# Editing a minibinder against a bacterial dehydratase

The target is a beta-hydroxyacyl-ACP dehydratase from Pseudoalteromonas, a type of enzyme used in fatty acid synthesis.

Target sequence: MNFESFKFLQRIDVSDRQTKQLKSVIEIPNQSPILDEHFPGFAIVPGVLLIEMMAQSAGNLVLYKSDFSHMAILAAVSHSKFVNYVVPGDKLTCEVELLSFSRGFALCEAQIFKDNNMVASAELRMKVVDFFNEQVKSAVVSNFKAIANTLQPAL

Starting binder, 63 residues: MTLKELADQFVDAVKNERPLSEQREIAEKAVEKKIELIRTGKMDGESLLAMSLVNPLLPVVEQ

A model of the two together, with the target as the first chain:
């Protein structure tokens, strides 16, 4: 996966019961043009990309919660915290919880972990919108399914 | 052009089903602009929201 394509999520897992939570897996590449230039000799994942990872995770939660009838766009970020830096080669998990879902908005709380230690968190306000057309819906839903872990029992 | 202007152009092209080559060209410019803003530390709140608008639509122009 090219990090500069901004397709950060390698896998997502959703709760099948209430669909209020989503977990995603993100693998930071060992090298990339962005990381090589931020900062030369001391590569750190920029905080704005950590926010984007949380936003993509929250967007997929809304997509699943709406039974693929709507999509979500990041409208606001509040209470962001960056507890520790993230570096090339890190494997991250992002956990998103849906706090409220009404009046065309979804309020989500997201946290990113490295191992079991939180490295970032934010509260995300997602605007819930219709798909612009069937081509958008098909592409967005297909992308979700390509990275979604099925809710089938393991062996 | 600002990332917001590129994002608006991309959304307009996708929404109106303009030729795929045109959608792809605008998306590539938006991606290049996102990388520039991140690399130079100039990503502001408007640009962050524009990035988050463009990214979920990129699958439309990807193979």
């Amino acid at each position: 996966m090219n990090f500069e394509s901004f397709k950060f999520l390698q896998r997502i897992d959703v709760s099948d019961r209430q669909t209020k939570q989503l977990k995603s897996v993100i693998e930071i590449p060992n090298q990339s043009p962005i990381l090589d230039e931020h900062f030369p000799g001391f590569a750190i994942v920029p905080g704005v990309l950590l926010i984007e990872m949380m936003a993509q995770s929250a967007g997929n939660l809304v997509l699943y919660k709406s039974d693929f009838s709507h999509m979500a766009i990041l409208a606001a970020v509040s209470h962001s915290k960056f507890v520790n830096y993230v570096v090339p080669g890190d494997k991250l998990t992002c956990e998103v919880e849906l706090l409220s879902f009404s009046r065309g908005f979804a309020l989500c709380e997201a946290q990113i972990f490295k191992d079991n230690n939180m490295v970032a968190s934010a509260e995300l306000r997602m605007k819930v919108v219709d798909f612009f057309n069937e081509q958008v819906k098909s592409a967005v839903v297909s992308n979700f399914k390509a990275i979604a872990n099925t809710l089938q029992p393991a062996l | 052009m600002t990332l917001k202007e590129l994002a608006d152009q991309f959304v307009d092209a996708v929404k109106n089903e303009r030729p795929l080559s045109e959608q792809r060209e605008i998306a590539e410019k938006a991606v290049e602009k996102k990388i520039e803003l991140i690399r130079t530390g100039k990503m502001d709140g408007e640009s962050l929201l524009a990035m988050s608008l463009v990214n979920p639509l990129l699958p439309v122009v990807e193979q």

The target's site is largely hydrophobic. It includes helical residues F6, V48 and I51, a strand carrying I73 and L74, and a stretch around F132 and V136, with charges at K7, E37 and E52. All structures and outcomes here are computed, with no experimental confirmation.

Each candidate is built on the running best, initially the starting binder, and compared with it. Edits always name binder residues.

## 1. M43Q

M43Q is predicted to leave binding about the same. Glutamine rests against target V48 from a binder loop, just as methionine does, suggesting that this spot tolerates a polar side chain of similar length. The edit is not kept.

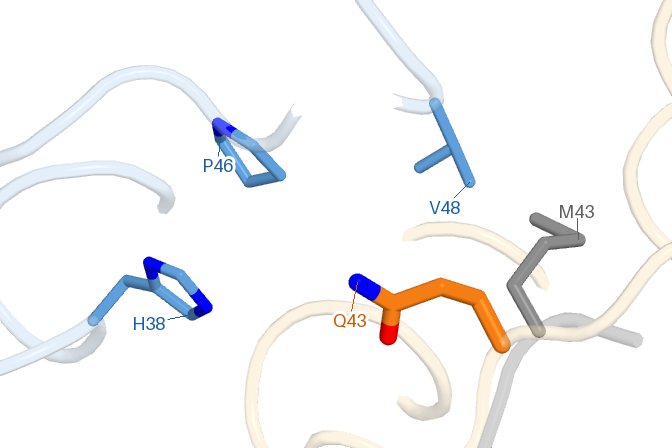
M43Q near target H38, P46 and V48, with the old side chain gray, the new one orange and target residues blue. These views use one predicted model apiece and draw its polar contacts as dashes; the text counts only contacts that most of the models share.

## 2. K34L/S52Y

Together, K34L/S52Y are predicted to weaken binding sharply. In the running best, K34 on helix 2 touches target F6, while S52 on helix 3 meets target L74 and hydrogen-bonds to target E52. The candidate has no reliable bound structure. Tyrosine may be too large for serine's place, though either edit could be responsible.

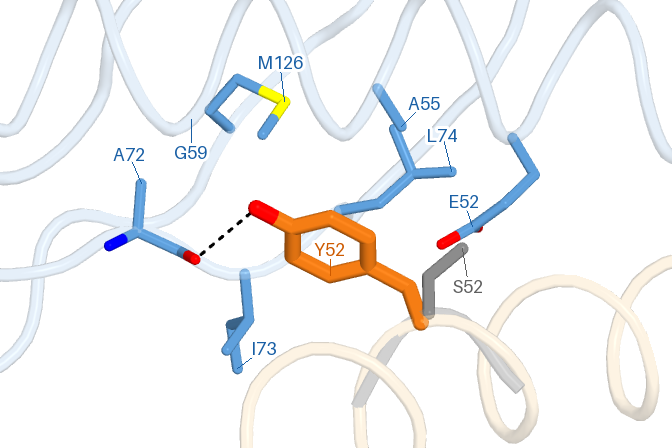
S52Y with target E52, A55, I73 and L74 among its neighbors.

## 3. L49D/E62H

L49D/E62H is expected to hurt badly. Binder L49 normally lies against target L74 and A75, and binder E62 forms a salt bridge with target K7. The candidate cannot be placed with confidence, but putting a charge on a hydrophobic patch and removing an acid beside a lysine are both plausible costs.

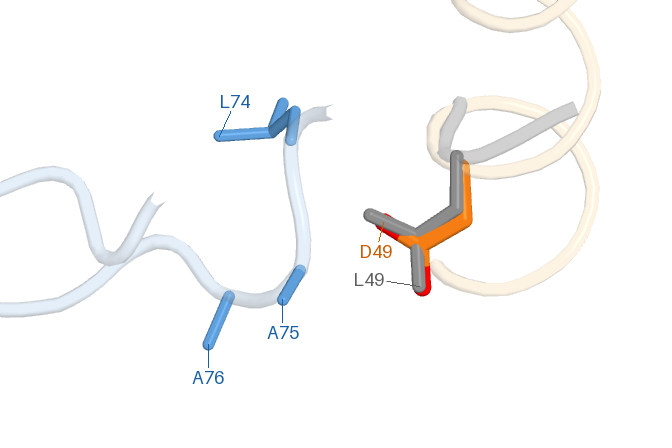
L49D laid onto the earlier design's pose, by target L74, A75 and A76.

## 4. V11I/L48K

V11I/L48K is computed to be highly unfavorable. Beforehand, V11 on helix 1 contacts target F132 and L48 on helix 3 contacts target I51; afterward, the binder's position is uncertain. Lysine beside a hydrophobic residue is the likelier problem, although neither edit is tried alone.

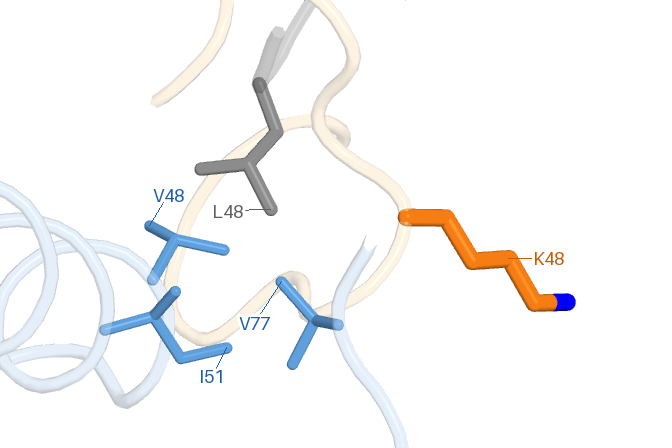
L48K laid onto the earlier design's pose, by target V48, I51 and V77.

## 5. E62D

With E62D, predicted binding is essentially unchanged. The shorter acid still forms the salt bridge to target K7, so side-chain length seems to matter little at this end of helix 3. The running best keeps glutamate.

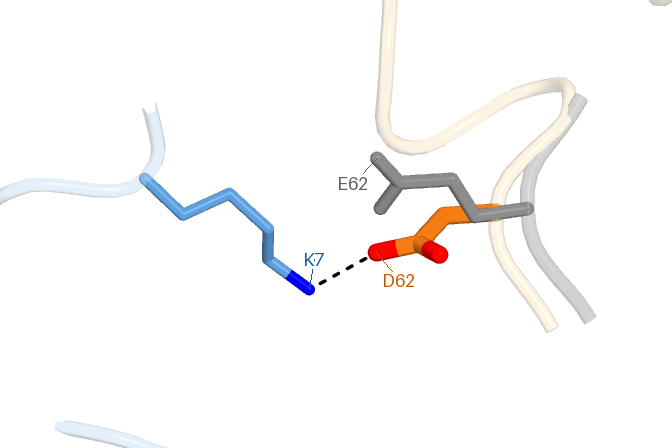
E62D beside target K7.

## 6. V11S/P59V

V11S/P59V is predicted to destabilize the complex greatly. Serine still touches target F132, and valine adds target K7 and V140 to proline's contacts with A139 and N143. Binder R39, however, loses its salt bridge to target E37. Reduced hydrophobic surface at position 11 or a backbone change without proline might outweigh the added contacts.

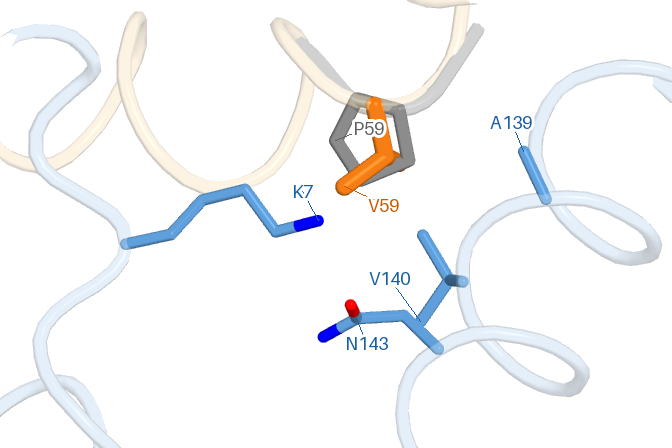
P59V with target K7, A139, V140 and N143.

## 7. V14N

On its own, V14N is predicted to diminish binding substantially. The backbone hydrogen bond from this position to target N133 survives, so the contacts do not explain the drop. Asparagine may support the end of helix 1 less well than hydrophobic valine.

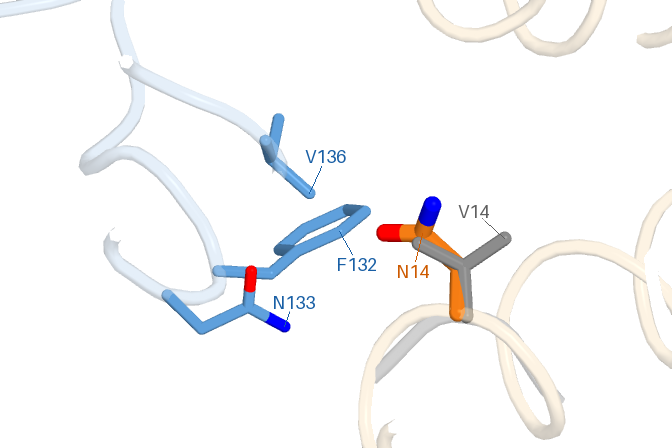
V14N near target F132, N133 and V136.

## 8. V14R/K15H

The pair V14R/K15H is expected to hurt severely. The original residues supply the backbone bond to target N133 and a contact with target F132, and no dependable pose emerges once they are replaced. This fits a need for valine at position 14, but histidine could share the blame.

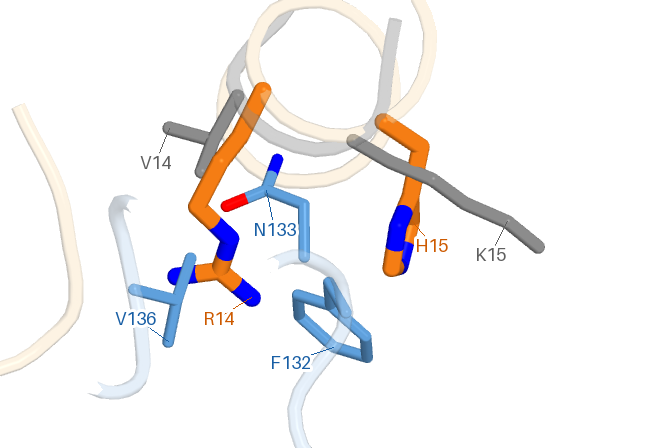
V14R/K15H laid onto the earlier design's pose, by target F132, N133 and V136.

## 9. M51K/L57Y

M51K/L57Y is predicted to weaken binding by a wide margin. On helix 3, M51 lies against target F6 and E52, and L57 against target F132 and V136. The new arrangement is uncertain. Lysine could in principle pair with target E52, but burying its charge or fitting a tyrosine ring may cost too much.

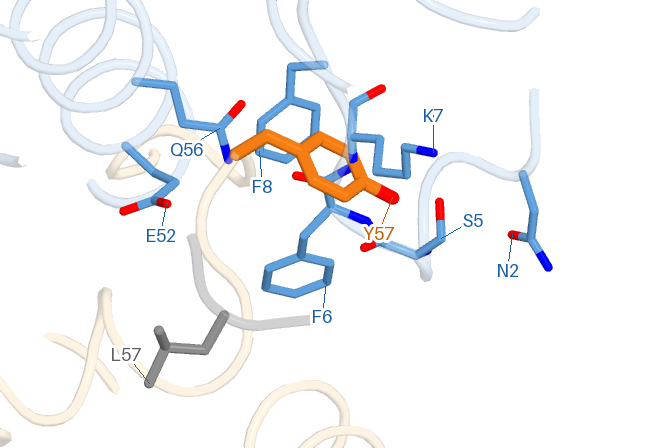
L57Y laid onto the earlier design's pose, with target F6, K7, E52 and Q56 among the residues drawn.

## 10. V11N/R39G

For V11N/R39G, the computed effect is strongly unfavorable, and no trustworthy pose results. Asparagine puts a polar group where valine met target F132. Glycine removes the arginine that paired with target E37 and may also loosen helix 2.

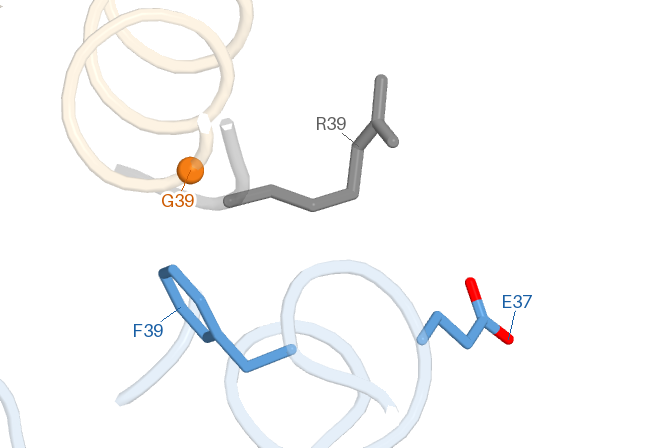
R39G near target E37 and F39.

## 11. K15F

K15F is predicted to destabilize the complex markedly. Phenylalanine touches target F132 as lysine did, and binder I38 gains a contact with target I34, so the contacts offer no clear explanation. A bulky ring may suit this part of helix 1 poorly, even beside an aromatic partner.

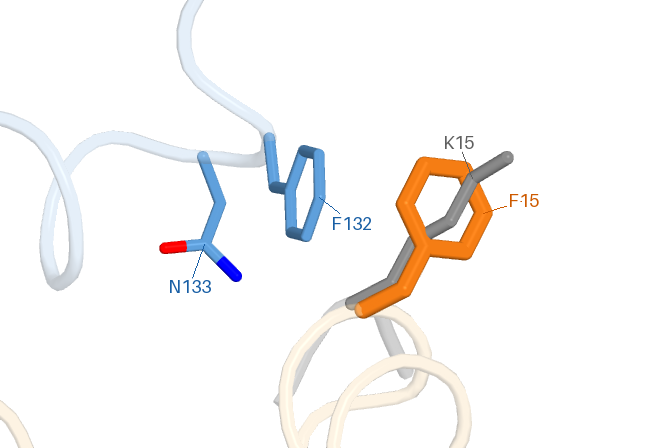
K15F beside target F132 and N133.

## 12. L57M/V60Q

L57M/V60Q is expected to hurt binding. Methionine preserves leucine's contacts with target F132 and V136. Where valine sat against target V136, though, glutamine only grazes Q135, V136 and A139, and binder N55 loses touch with target F6. Looser hydrophobic packing is a reasonable guess at the cause.

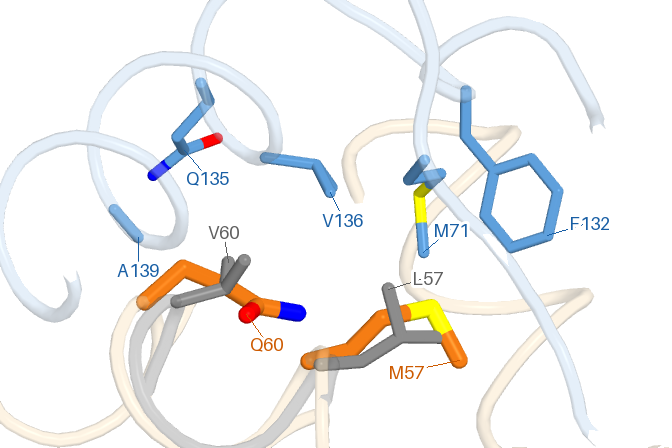
V60Q and L57M with target M71, F132, Q135, V136 and A139.

## 13. L48I

L48I is predicted to strengthen binding. Isoleucine keeps the contact with target I51 and also reaches target V48. Moving the side chain's branch closer to the backbone apparently fits this hydrophobic patch better. This candidate becomes the running best.

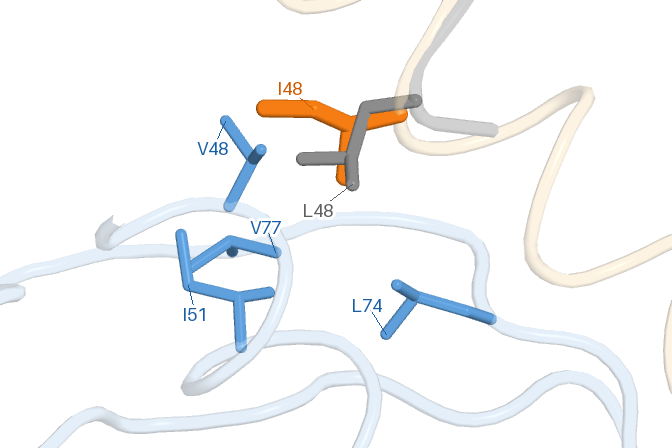
L48I among target V48, I51, L74 and V77.

## 14. K34Q/L53I

K34Q/L53I is predicted to boost binding greatly. Each position keeps its partner, target F6 for glutamine and target I73 for isoleucine. Elsewhere, binder V31 now meets target F6 and binder M51 meets target L49. Removing a charge beside the ring or reshaping the strand contact may seat the helices better, but the credit cannot be divided. Both edits carry forward.

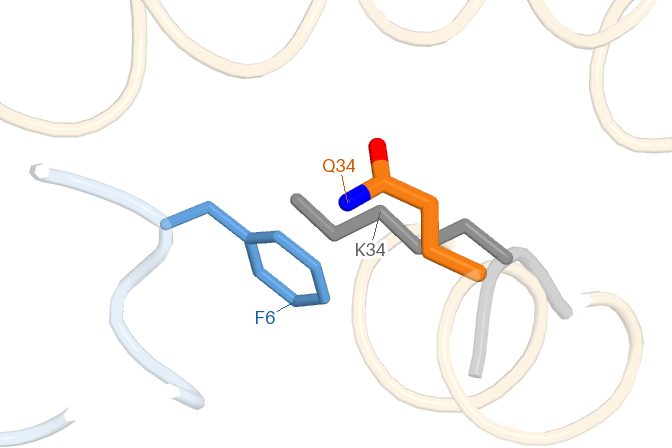
K34Q beside target F6.

## 15. K15S/P56L

K15S/P56L is expected to help. Serine retains the contact with target F132. Proline only brushed target V140, while leucine also lightly touches M71, A72 and I73. Binder E17 gains target N133, and binder R24 and A27 gain target F3, though binder I35 and I38 shed some contacts. The pair may let the binder settle differently, and both edits join the running best.

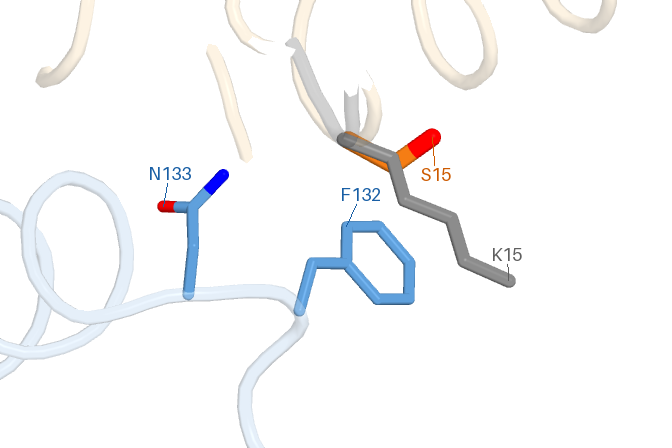
K15S near target F132 and N133.

## 16. M51A/L58M

M51A/L58M makes little predicted difference. Alanine gives up methionine's contacts with target F6 and L49 and hardly reaches target E52. Binder positions 24, 27, 28 and 58 all lose their hold on target F3. Binder R39 gains a salt bridge to target E37, which may compensate. Neither edit is kept.

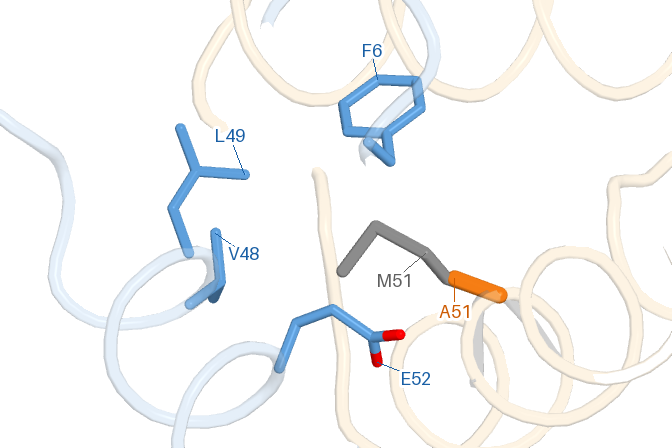
M51A with target F6, V48, L49 and E52.

## 17. M51F/L56M

M51F/L56M is predicted to diminish binding. Phenylalanine keeps target F6, L49 and E52 as partners, the new methionine sits more firmly on target M71 and I73, and binder S52 gains a hydrogen bond to target E52. However, binder V31 loses target N2 and F6, and binder I35 loses N2. The ring may push helix 2 away, though its effect is not isolated.

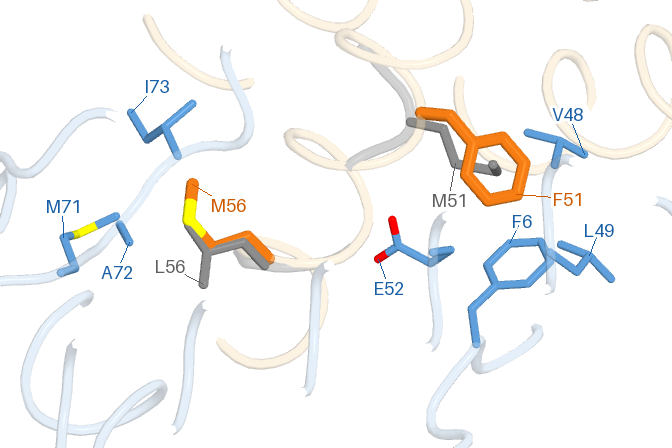
M51F/L56M with target F6, V48, L49, E52, M71, A72 and I73.

## What this target wants

The best design overall is candidate 15, carrying K15S/K34Q/L48I/L53I/P56L. It has a confidently modelled interface and is predicted to bind far more strongly than the start.

Final sequence: MTLKELADQFVDAVSNERPLSEQREIAEKAVEKQIELIRTGKMDGESILAMSIVNLLLPVVEQ

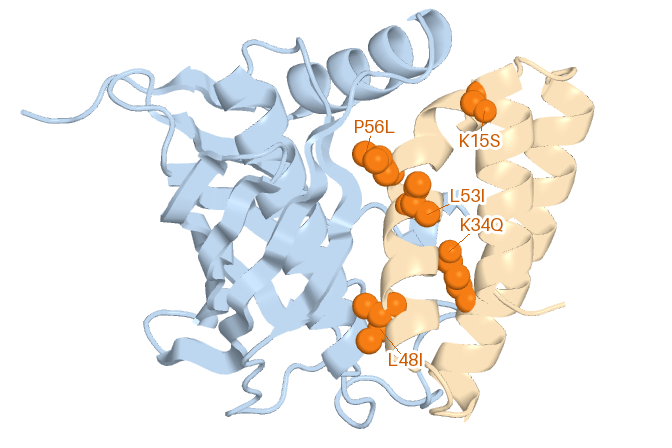
The final complex, with the target pale blue, the binder pale orange and side chains that differ from the start as orange spheres.

The predictions favor aliphatic side chains along binder helix 3: I48 against target V48 and I51, L49 and I53 against the target strand, and L57 and V60 against target V136. Isoleucine at 48 is the only gain traced to a single edit. On helix 2, they favor binder V31, I35, I38 and a neutral Q34 around target F6. On helix 1, they favor valines at 11 and 14 near target F132 and N133, with serine accepted at 15.

Polar residues fit where the target offers a partner. Binder N55 hydrogen-bonds to target E52, binder R39 to the backbone of target P33, and either acid at binder 62 pairs with target K7.

The clearest edits to avoid are V14N and K15F. Paired edits also caution against charges at binder 48, 49 and 51, polar residues at 11 and 60, and aromatic rings at 51, 52 and 57. Extra contacts alone do not ensure stronger predicted binding.